# Refining a nanobody against a TonB family protein

The target was a TonB family protein from Spongiibacter pelagi.

Target sequence: MAESKCPHDQGIYCPDIEAPRVTELKEGTVQIKYTVLPSGSVSDIEVLESTGDPRWVQAVTGTVHLWKYKKSQKEYKQEFKFSAVLGP

Starting nanobody, numbered sequentially along the chain: QVQLQQSGGGLVQAGGSLRLSCAASGRTSSGSITGWFRQAPGKEREFVGGIRSSSGSTTYADSVRGRFTISRDDAKATVYLQMNSLKPEDTAVYYCATLIFSIDTDTSGGSIIWGQGTQVTVSS

Predicted starting complex, target first:
């Protein structure tokens, strides 16, 4: 399984978000909030905002639930914004 | 910063072959897709084919299936479009594009990066 660096420095395993089907690359953004449990698992993913191609919502949320963070004594919340936009 | 550098292209007679290259400078995402698109004068840009970085699986538009082949060289971070049995209808500017997934604390996510384009002209 391919992976990127995680958002924020407490992440330890964050597989890459997979692009939707290849028939056309489309722009889009997805902003989420989620809970990192003491176990390091992600729970309670909430979509705060989405623009552009709506297929990015499932692509982002379907992968983020697999992310892992360092174990901790208390759960905490994180926000993350994914953007698939035209580069420089 | 990631950039896509295209090379190849040019003028070729019908029935001939060309190979286009799309080289990425910088970090790319293994979960991304690299696609080839083309745009002929006065027409909308159309999908030609693509390759998924994670699996190497390819997809082609019907108009090029069986004639064009996409491959990659991971060591060179380069995707190729081999175009065989070229027809005048294949004349267009060809673009590669890829999703670059990048994470940091203040900005994050992927960008769709387009190459600069290369002219392919097929004469009869």
């Amino acid at each position: 399984m391919a992976e990127s660096k995680c958002p924020h420095d407490q992440g330890i395993y964050c597989p890459d978000i997979e692009a939707p089907r290849v028939t056309e690359l489309k722009e889009g953004t997805v902003q989420i909030k989620y809970t990192v449990l003491p176990s390091g698992s992600v729970s309670d993913i909430e979509v705060l905002e989405s623009t552009g191609d709506p297929r990015w919502v499932q692509a982002v949320t379907g992968t983020v639930h697999l992310w892992k963070y360092k174990k901790s004594q208390k759960e905490y919340k994180q926000e993350f914004k994914f953007s698939a936009v035209l580069g420089p | 910063q990631v950039q896509l550098q295209q090379s190849g292209g040019g003028l070729v007679q019908a029935g001939g072959s060309l190979r286009l290259s799309c080289a990425a400078s910088g970090r790319t995402s293994s979960g991304s897709i690299t696609g080839w698109f083309r745009q002929a004068p006065g027409k909308e840009r159309e999908f030609v084919g693509g390759i998924r970085s994670s699996s190497g699986s390819t997809t082609y538009a019907d108009s090029v299936r069986g004639r064009f082949t996409i491959s990659r060289d991971d060591a060179k971070a380069t995707v190729y479009l081999q175009m065989n049995s070229l027809k005048p209808e294949d004349t267009a500017v060809y673009y590669c594009a890829t999703l670059i997934f990048s994470i940091d604390t203040d900005t994050s996510g992927g960008s769709i990066i387009w190459g600069q384009g290369t002219q392919v002209t097929v004469s009869s």

All structures described here were computed, and the binding outcomes drawn from them are predictions, not measurements.

## Trial 1: S29L

Ser29, in the binder's CDR1, only grazed target Asp16. Against the starting design, which served as the first running best, S29L was predicted to bind about equally well.

Leu29 found no lasting partner, and the binder shifted, gaining contacts with target Leu25, Gly87 and Pro88 while losing others with Lys5, Cys6 and Ile17. These changes may have cancelled out, and the replacement was not kept.

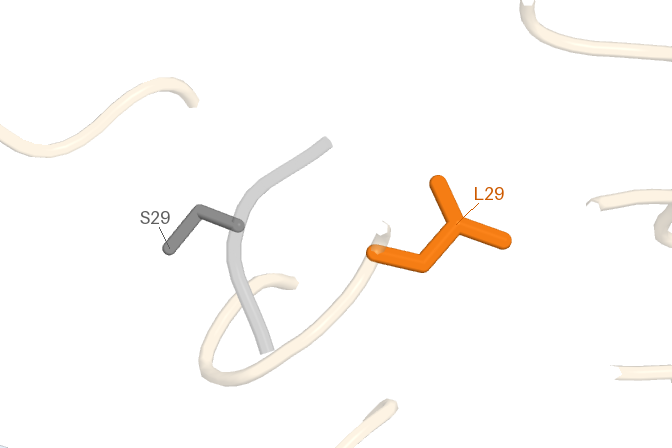
S29L, with the old binder overlaid on the new pose, the old side chain gray and the new one orange; target residues, blue in close-ups, are too distant to appear here. Each close-up shows one of several predicted models, with close polar atoms joined by dashes; some don't hold up in repeat predictions, and the text doesn't count them.

## Trial 2: R52L

Arg52 in CDR2 formed a salt bridge with target Glu18 and a hydrogen bond to the backbone of target Ala19. After R52L, the binder was predicted to lose affinity relative to the running best.

The variant could not be placed reliably on the target. Leucine's side chain has neither a charge nor a hydrogen-bond donor, so the loss of those polar links was the likely cause.

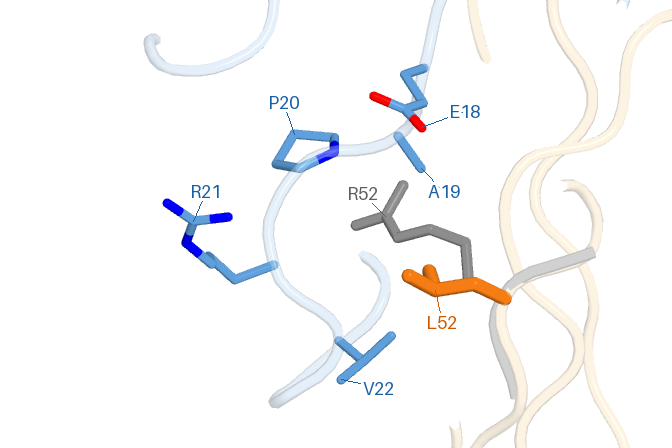
R52L overlaid on the earlier pose, beside target Glu18, Ala19 and Pro20.

## Trial 3: G31Y

Gly31 in CDR1 hydrogen-bonded through its backbone to target Asp16. For the G31Y variant, the computed strength of binding shrank.

No dependable pose emerged. A bulky tyrosine may have crowded this edge of the interface or altered the loop's shape.

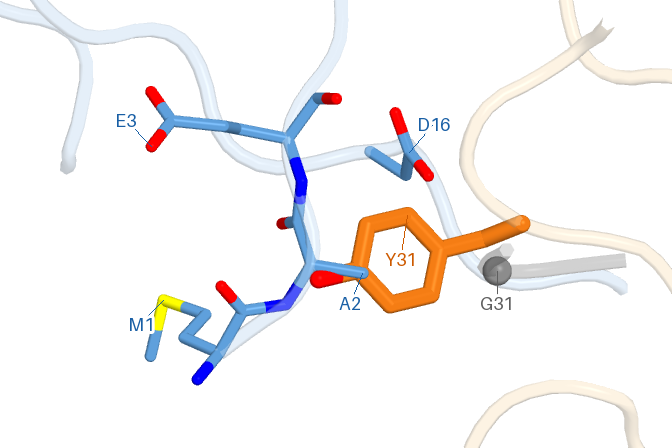
G31Y overlaid on the earlier pose, near target Met1, Ala2, Glu3 and Asp16.

## Trial 4: T98I/G109F/I112T

In CDR3, Thr98 brushed target Leu25, and Gly109 skimmed target Lys81 to Ser83. Binder Ile112 lay against target Leu25, Lys26, Glu27, Ala84 and Val85, with backbone hydrogen bonds to Val85 and Gly87. The T98I/G109F/I112T mutant was expected to bind less avidly than the running best.

Its contacts were uncertain. Putting a smaller, polar threonine in the snug site of Ile112 was a plausible cost, although either accompanying replacement could have contributed.

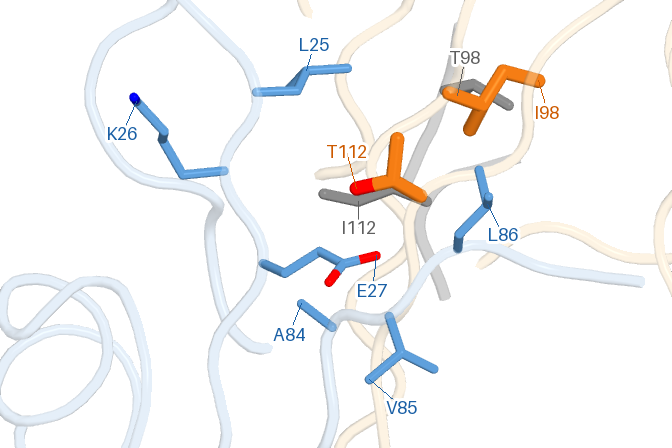
I112T and T98I overlaid on the earlier pose, with target Leu25 to Glu27 and Ala84 to Leu86.

## Trial 5: F101Y

Phe101 in CDR3 rested against target Ile17 and Phe82. Predicted binding after F101Y was worse than that of the running best.

The complex could not be modelled with confidence. Tyrosine adds only a hydroxyl, which suggested that this greasy patch offered little compensation for burying a polar group.

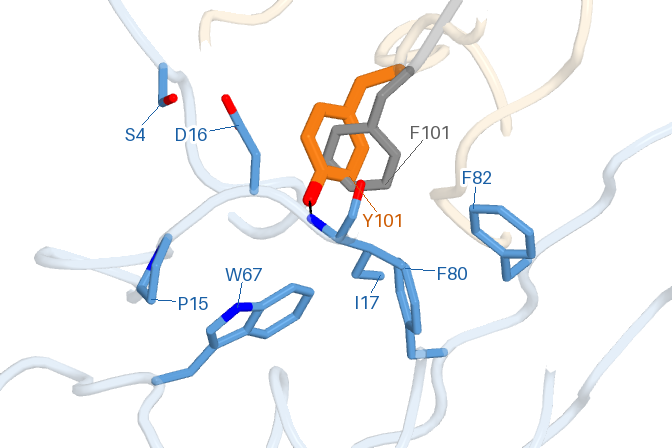
F101Y among target residues including Asp16, Ile17, Trp67 and Phe82.

## Trial 6: G31K/I103V/I112V

Binder Gly31 bonded to target Asp16. In CDR3, Ile103 touched target Lys5, Cys6, Pro7 and Phe80, while Ile112 bridged the target segments around Leu25 and Val85. Compared with the running best, G31K/I103V/I112V came out worse in predicted binding.

No trustworthy arrangement was found. Each valine removed a carbon from a well-packed side chain and may have loosened the fit, but the lysine's effect could not be separated from theirs.

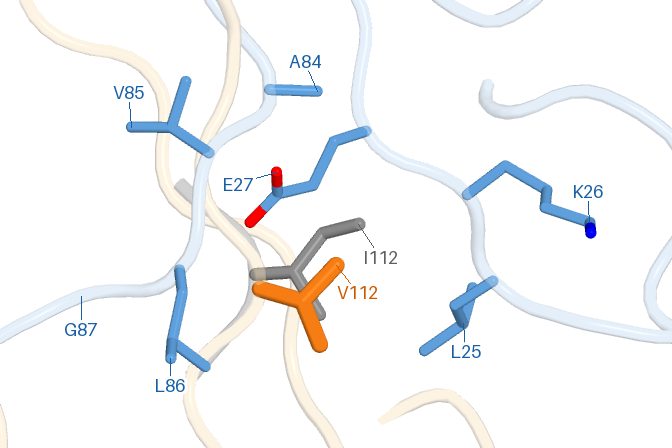
I112V overlaid on the earlier pose, with target Leu25 to Glu27 and Ala84 to Gly87.

## Trial 7: G31H/I33R/F101L

In CDR1, Gly31 bonded to target Asp16 and Ile33 met target Ala19 and Val22; binder Phe101 covered target Ile17 and Phe82. After G31H/I33R/F101L, modelled affinity stayed about level with the running best, which was retained.

His31 only brushed target Asp16, and Arg33 scarcely reached target Glu18 and Ala19. Leu101 contacted target Asp16 and Phe82, while binder Arg52 lost its bond to target Ala19. Glycine at position 31 thus appeared dispensable in this combination, and leucine may have preserved enough nonpolar contact at 101.

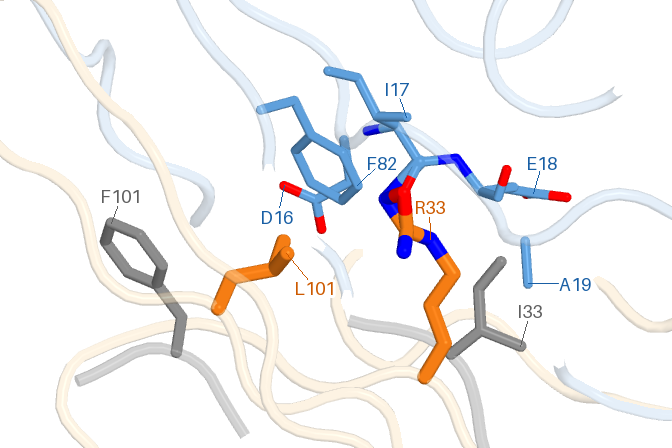
I33R and F101L, with the old binder overlaid on the new pose, near target Asp16 to Ala19 and Phe82.

## Trial 8: S54N/L99T/I112A

Ser54 in CDR2 hydrogen-bonded to target Glu18. In CDR3, Leu99 touched target Ala19, Trp56 and Ala84, and Ile112 sat between the target's Leu25 and Val85 segments. For the S54N/L99T/I112A variant, predicted binding weakened.

Its position on the target was unresolved. Shortening two hydrophobic side chains probably sacrificed packing, though no single replacement could be blamed.

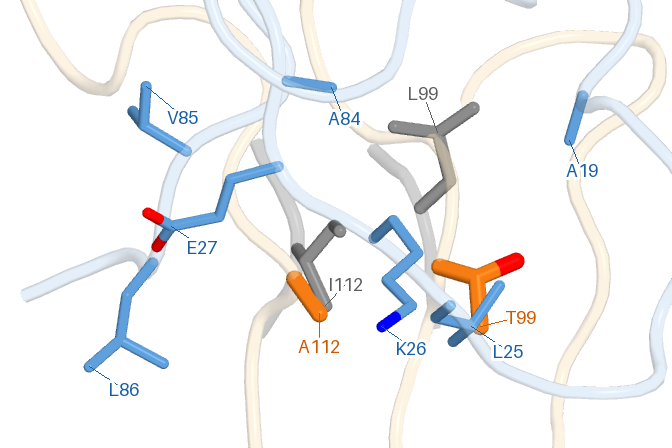
I112A and L99T overlaid on the earlier pose, near target Ala19, Leu25, Ala84 and Val85.

## Trial 9: R52H/F101H/S108T

Binder Arg52 paired with target Glu18, and Phe101 met target Ile17 and Phe82. Ser108 in CDR3 touched target Phe80 and bonded to the backbone of Lys81. The R52H/F101H/S108T mutant was expected to hold the target less tightly than the running best.

Modelling gave no reliable contacts. Histidine is shorter than arginine, mostly uncharged, and more polar than phenylalanine, so both the salt bridge and the hydrophobic contact may have suffered.

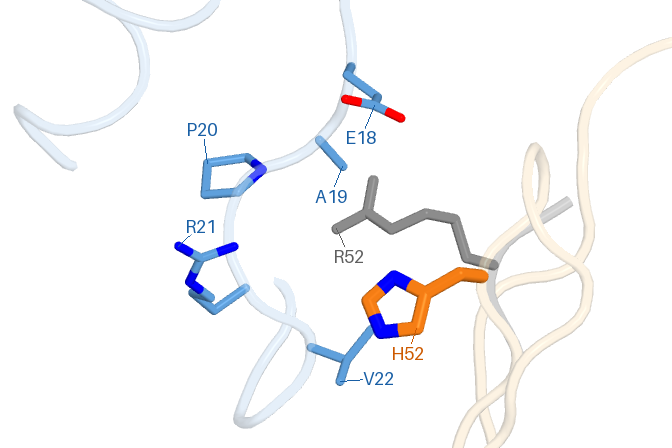
R52H overlaid on the earlier pose, beside target Glu18 to Val22.

## Trial 10: I103Y/S108F/S111I

In CDR3, Ile103 lay against target Lys5 to Pro7 and Phe80, Ser108 engaged target Phe80 and Lys81, and Ser111 grazed target Val85. Computed binding after I103Y/S108F/S111I was better than that of the running best, and all three replacements were carried forward.

Phe108 nestled against target Pro7 and Phe80 and paired its backbone with those of Lys81 and Ser83. Tyr103 kept only target Lys5, Ile111 made glancing contacts, and binder Phe37 lost target Leu25. The new ring and backbone pairing at 108 seemed the likeliest source of the gain, but S108F was never tested alone.

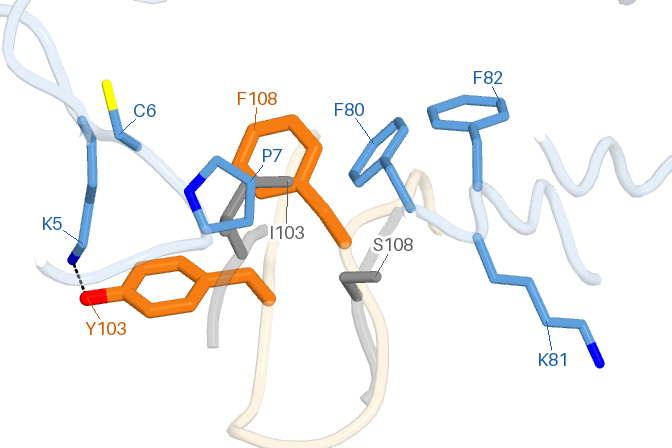
S108F and I103Y beside target Lys5 to Pro7 and Phe80 to Phe82.

## Trial 11: L99G

In the new running best, binder Leu99 leaned on target Ala19. Against that design, L99G was predicted to bind far worse.

No convincing pose remained. The modest contact hardly explained so large a loss; glycine may also have left a cavity or made CDR3 too flexible.

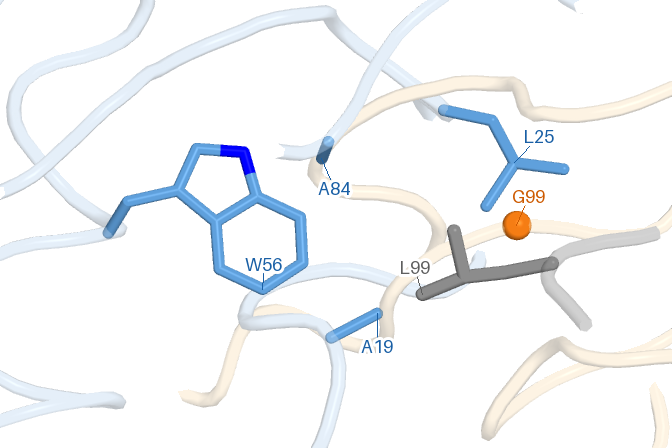
L99G overlaid on the earlier pose, with target Ala19, Leu25, Trp56 and Ala84.

## Trial 12: G50I/F101L/T107V

Gly50 in CDR2 had no persistent target partner. In CDR3, Phe101 contacted target Asp16, Ile17 and Phe82, and Thr107 brushed target Lys81 and Ser83. After G50I/F101L/T107V, the binder showed lower predicted affinity than the running best.

Neither Ile50 nor Val107 engaged the target steadily, and Leu101 no longer reached target Ile17. Binder Ile33 traded target Leu25 for Glu18, and Arg52 lost its bond to target Ala19. Trial 7 had tolerated F101L with similar losses, so the other replacements or the changed background probably mattered.

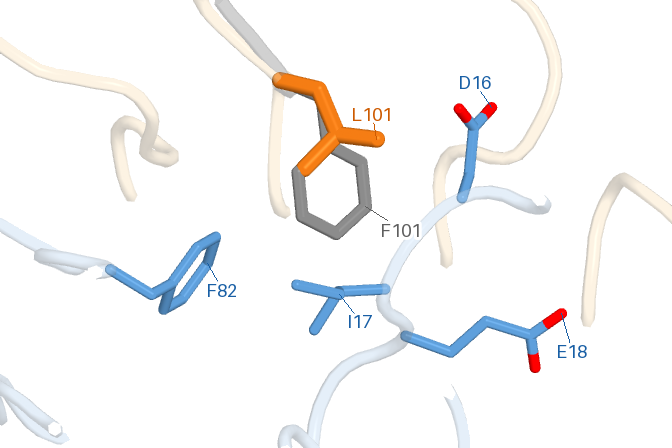
F101L beside target Asp16, Ile17, Glu18 and Phe82.

## Trial 13: R52L/T59S/L99S

Binder Arg52 held target Glu18 and the backbone of Ala19 and Pro20. Thr59 in CDR2 touched target Val22, and Leu99 touched target Ala19. For the R52L/T59S/L99S variant, the modelled strength of binding fell sharply.

The new interface could not be established. R52L and removal of the Leu99 side chain had each hurt alone, so both positions probably contributed; the role of T59S stayed unknown.

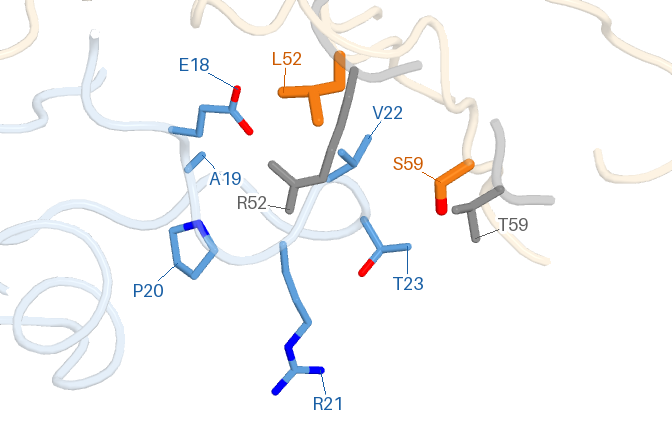
R52L and T59S along target Glu18 to Thr23.

## Trial 14: S54R/Y103M/I112L

Binder Ser54 bonded to target Glu18, Tyr103 met target Lys5, and Ile112 fitted against target Leu25 to Glu27, Val85 and Leu86. The S54R/Y103M/I112L mutant was expected to bind less avidly than the running best.

Its pose was doubtful, leaving no evidence that Arg54 reached target Glu18. Leucine matches isoleucine in size but branches differently, so shape may have mattered at 112, although the other replacements clouded that inference.

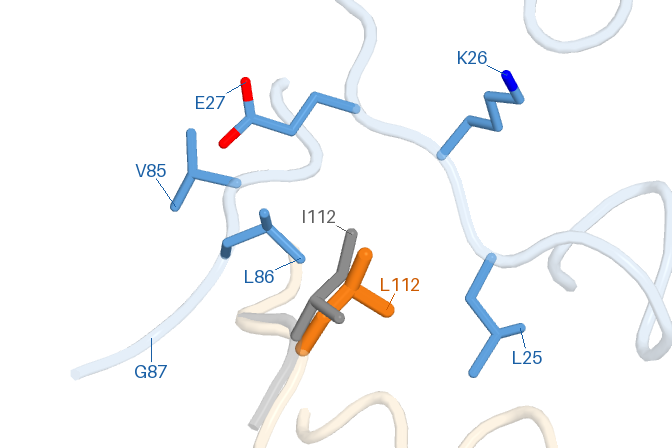
I112L with target Leu25 to Glu27 and Val85 to Gly87.

## Trial 15: A97I

Ala97, at the base of CDR3, lightly touched target Leu25. Predicted binding after A97I surpassed that of the running best, and the replacement was kept.

Ile97 itself only grazed target Val22 and Leu25. However, binder Leu99 gained contact with target Leu25, and Ile33 moved from target Ala19 to Arg21. The larger side chain may therefore have helped indirectly, by repositioning its neighbors.

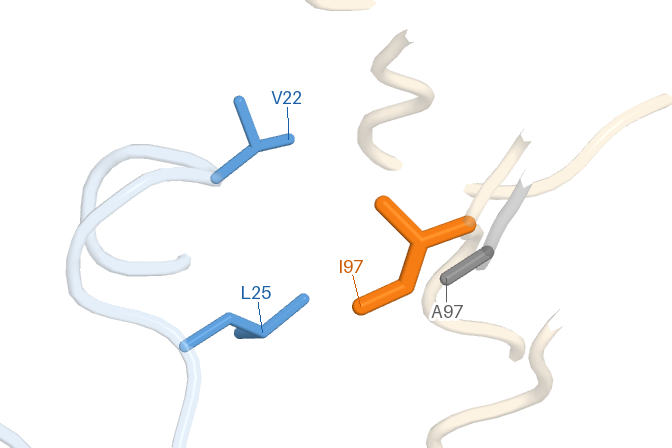
A97I near target Val22 and Leu25.

## Trial 16: I97A/D104S/G110Y

In CDR3, Ile97 skimmed target Val22 and Leu25, Asp104 brushed target Lys5, and Gly110 paired its backbone with target Ser83 and Val85. Set against the running best, I97A/D104S/G110Y was predicted to bind far better and took its place.

Tyr110 preserved the backbone pairing, set its ring against target Ile17, Trp56, Phe82 and Ala84, and hydrogen-bonded to the Ile17 backbone. Ala97 grazed target Leu25, and Ser104 had no stable partner. In CDR1, Ser29 gained a bond to target Asp16, Gly31 gained one to target Ala19, and Ile33 returned from target Arg21 to Ala19. Binder Phe101 lost target Phe82.

Filling a hydrophobic hollow while satisfying the tyrosine hydroxyl plausibly drove the gain, though G110Y was not isolated from D104S or the reversal of A97I.

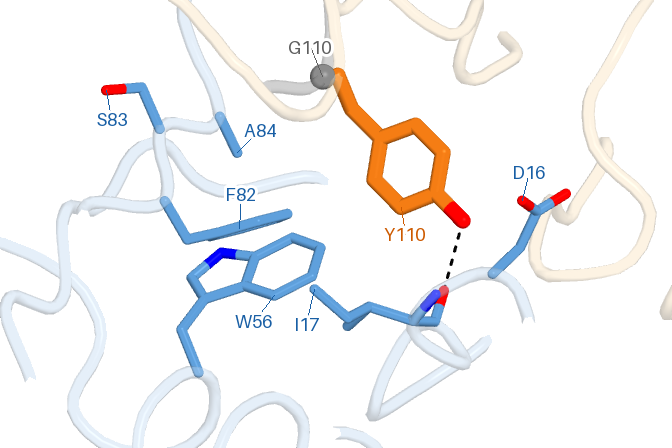
G110Y among target Ile17, Trp56, Phe82, Ser83 and Ala84.

## The final design

The best design overall came from trial 16 and was predicted to bind far better than the start, with a confidently modelled interface. It carried I103Y/D104S/S108F/G110Y/S111I, position 97 having returned to alanine.

Final sequence: QVQLQQSGGGLVQAGGSLRLSCAASGRTSSGSITGWFRQAPGKEREFVGGIRSSSGSTTYADSVRGRFTISRDDAKATVYLQMNSLKPEDTAVYYCATLIFSYSTDTFGYIIIWGQGTQVTVSS

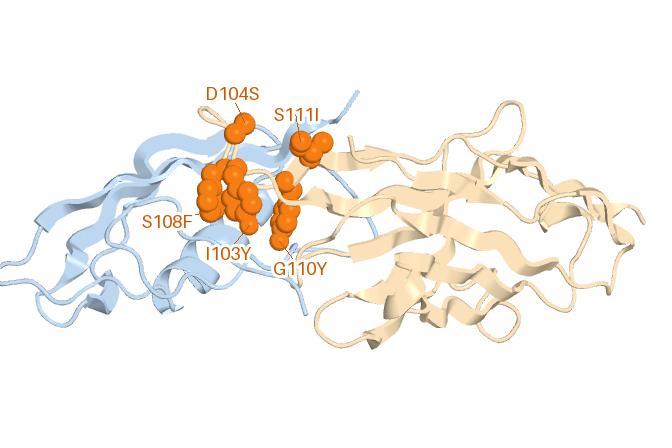
The whole final complex, with the target pale blue, the binder pale orange and side chains that differ from the start as orange spheres.

## What this target wants from a binder

The predictions favored a CDR3 that paired its backbone with target Ser83, Val85 and Gly87 while covering nearby nonpolar surface. That meant aromatic rings at binder positions 108, against target Pro7 and Phe80, and 110, against target Ile17, Trp56 and Phe82, although both arrived in combinations. Binder Leu99 and Ile112 supplied aliphatic bulk around target Leu25.

Elsewhere, the favored designs kept a long, positive Arg52 and a small, polar Ser54 facing target Glu18. In the final design, CDR1 serines bonded to target Asp16, while binder Ile33, Phe47 and Thr59 surrounded target Val22.

The predictions argued against removing the charge at binder position 52, shrinking Leu99, or placing tyrosine at 31 or 101. Every combination that replaced Ile112 also fared worse. Added bulk seemed most useful where it met hydrophobic target surface and left the backbone pairing intact.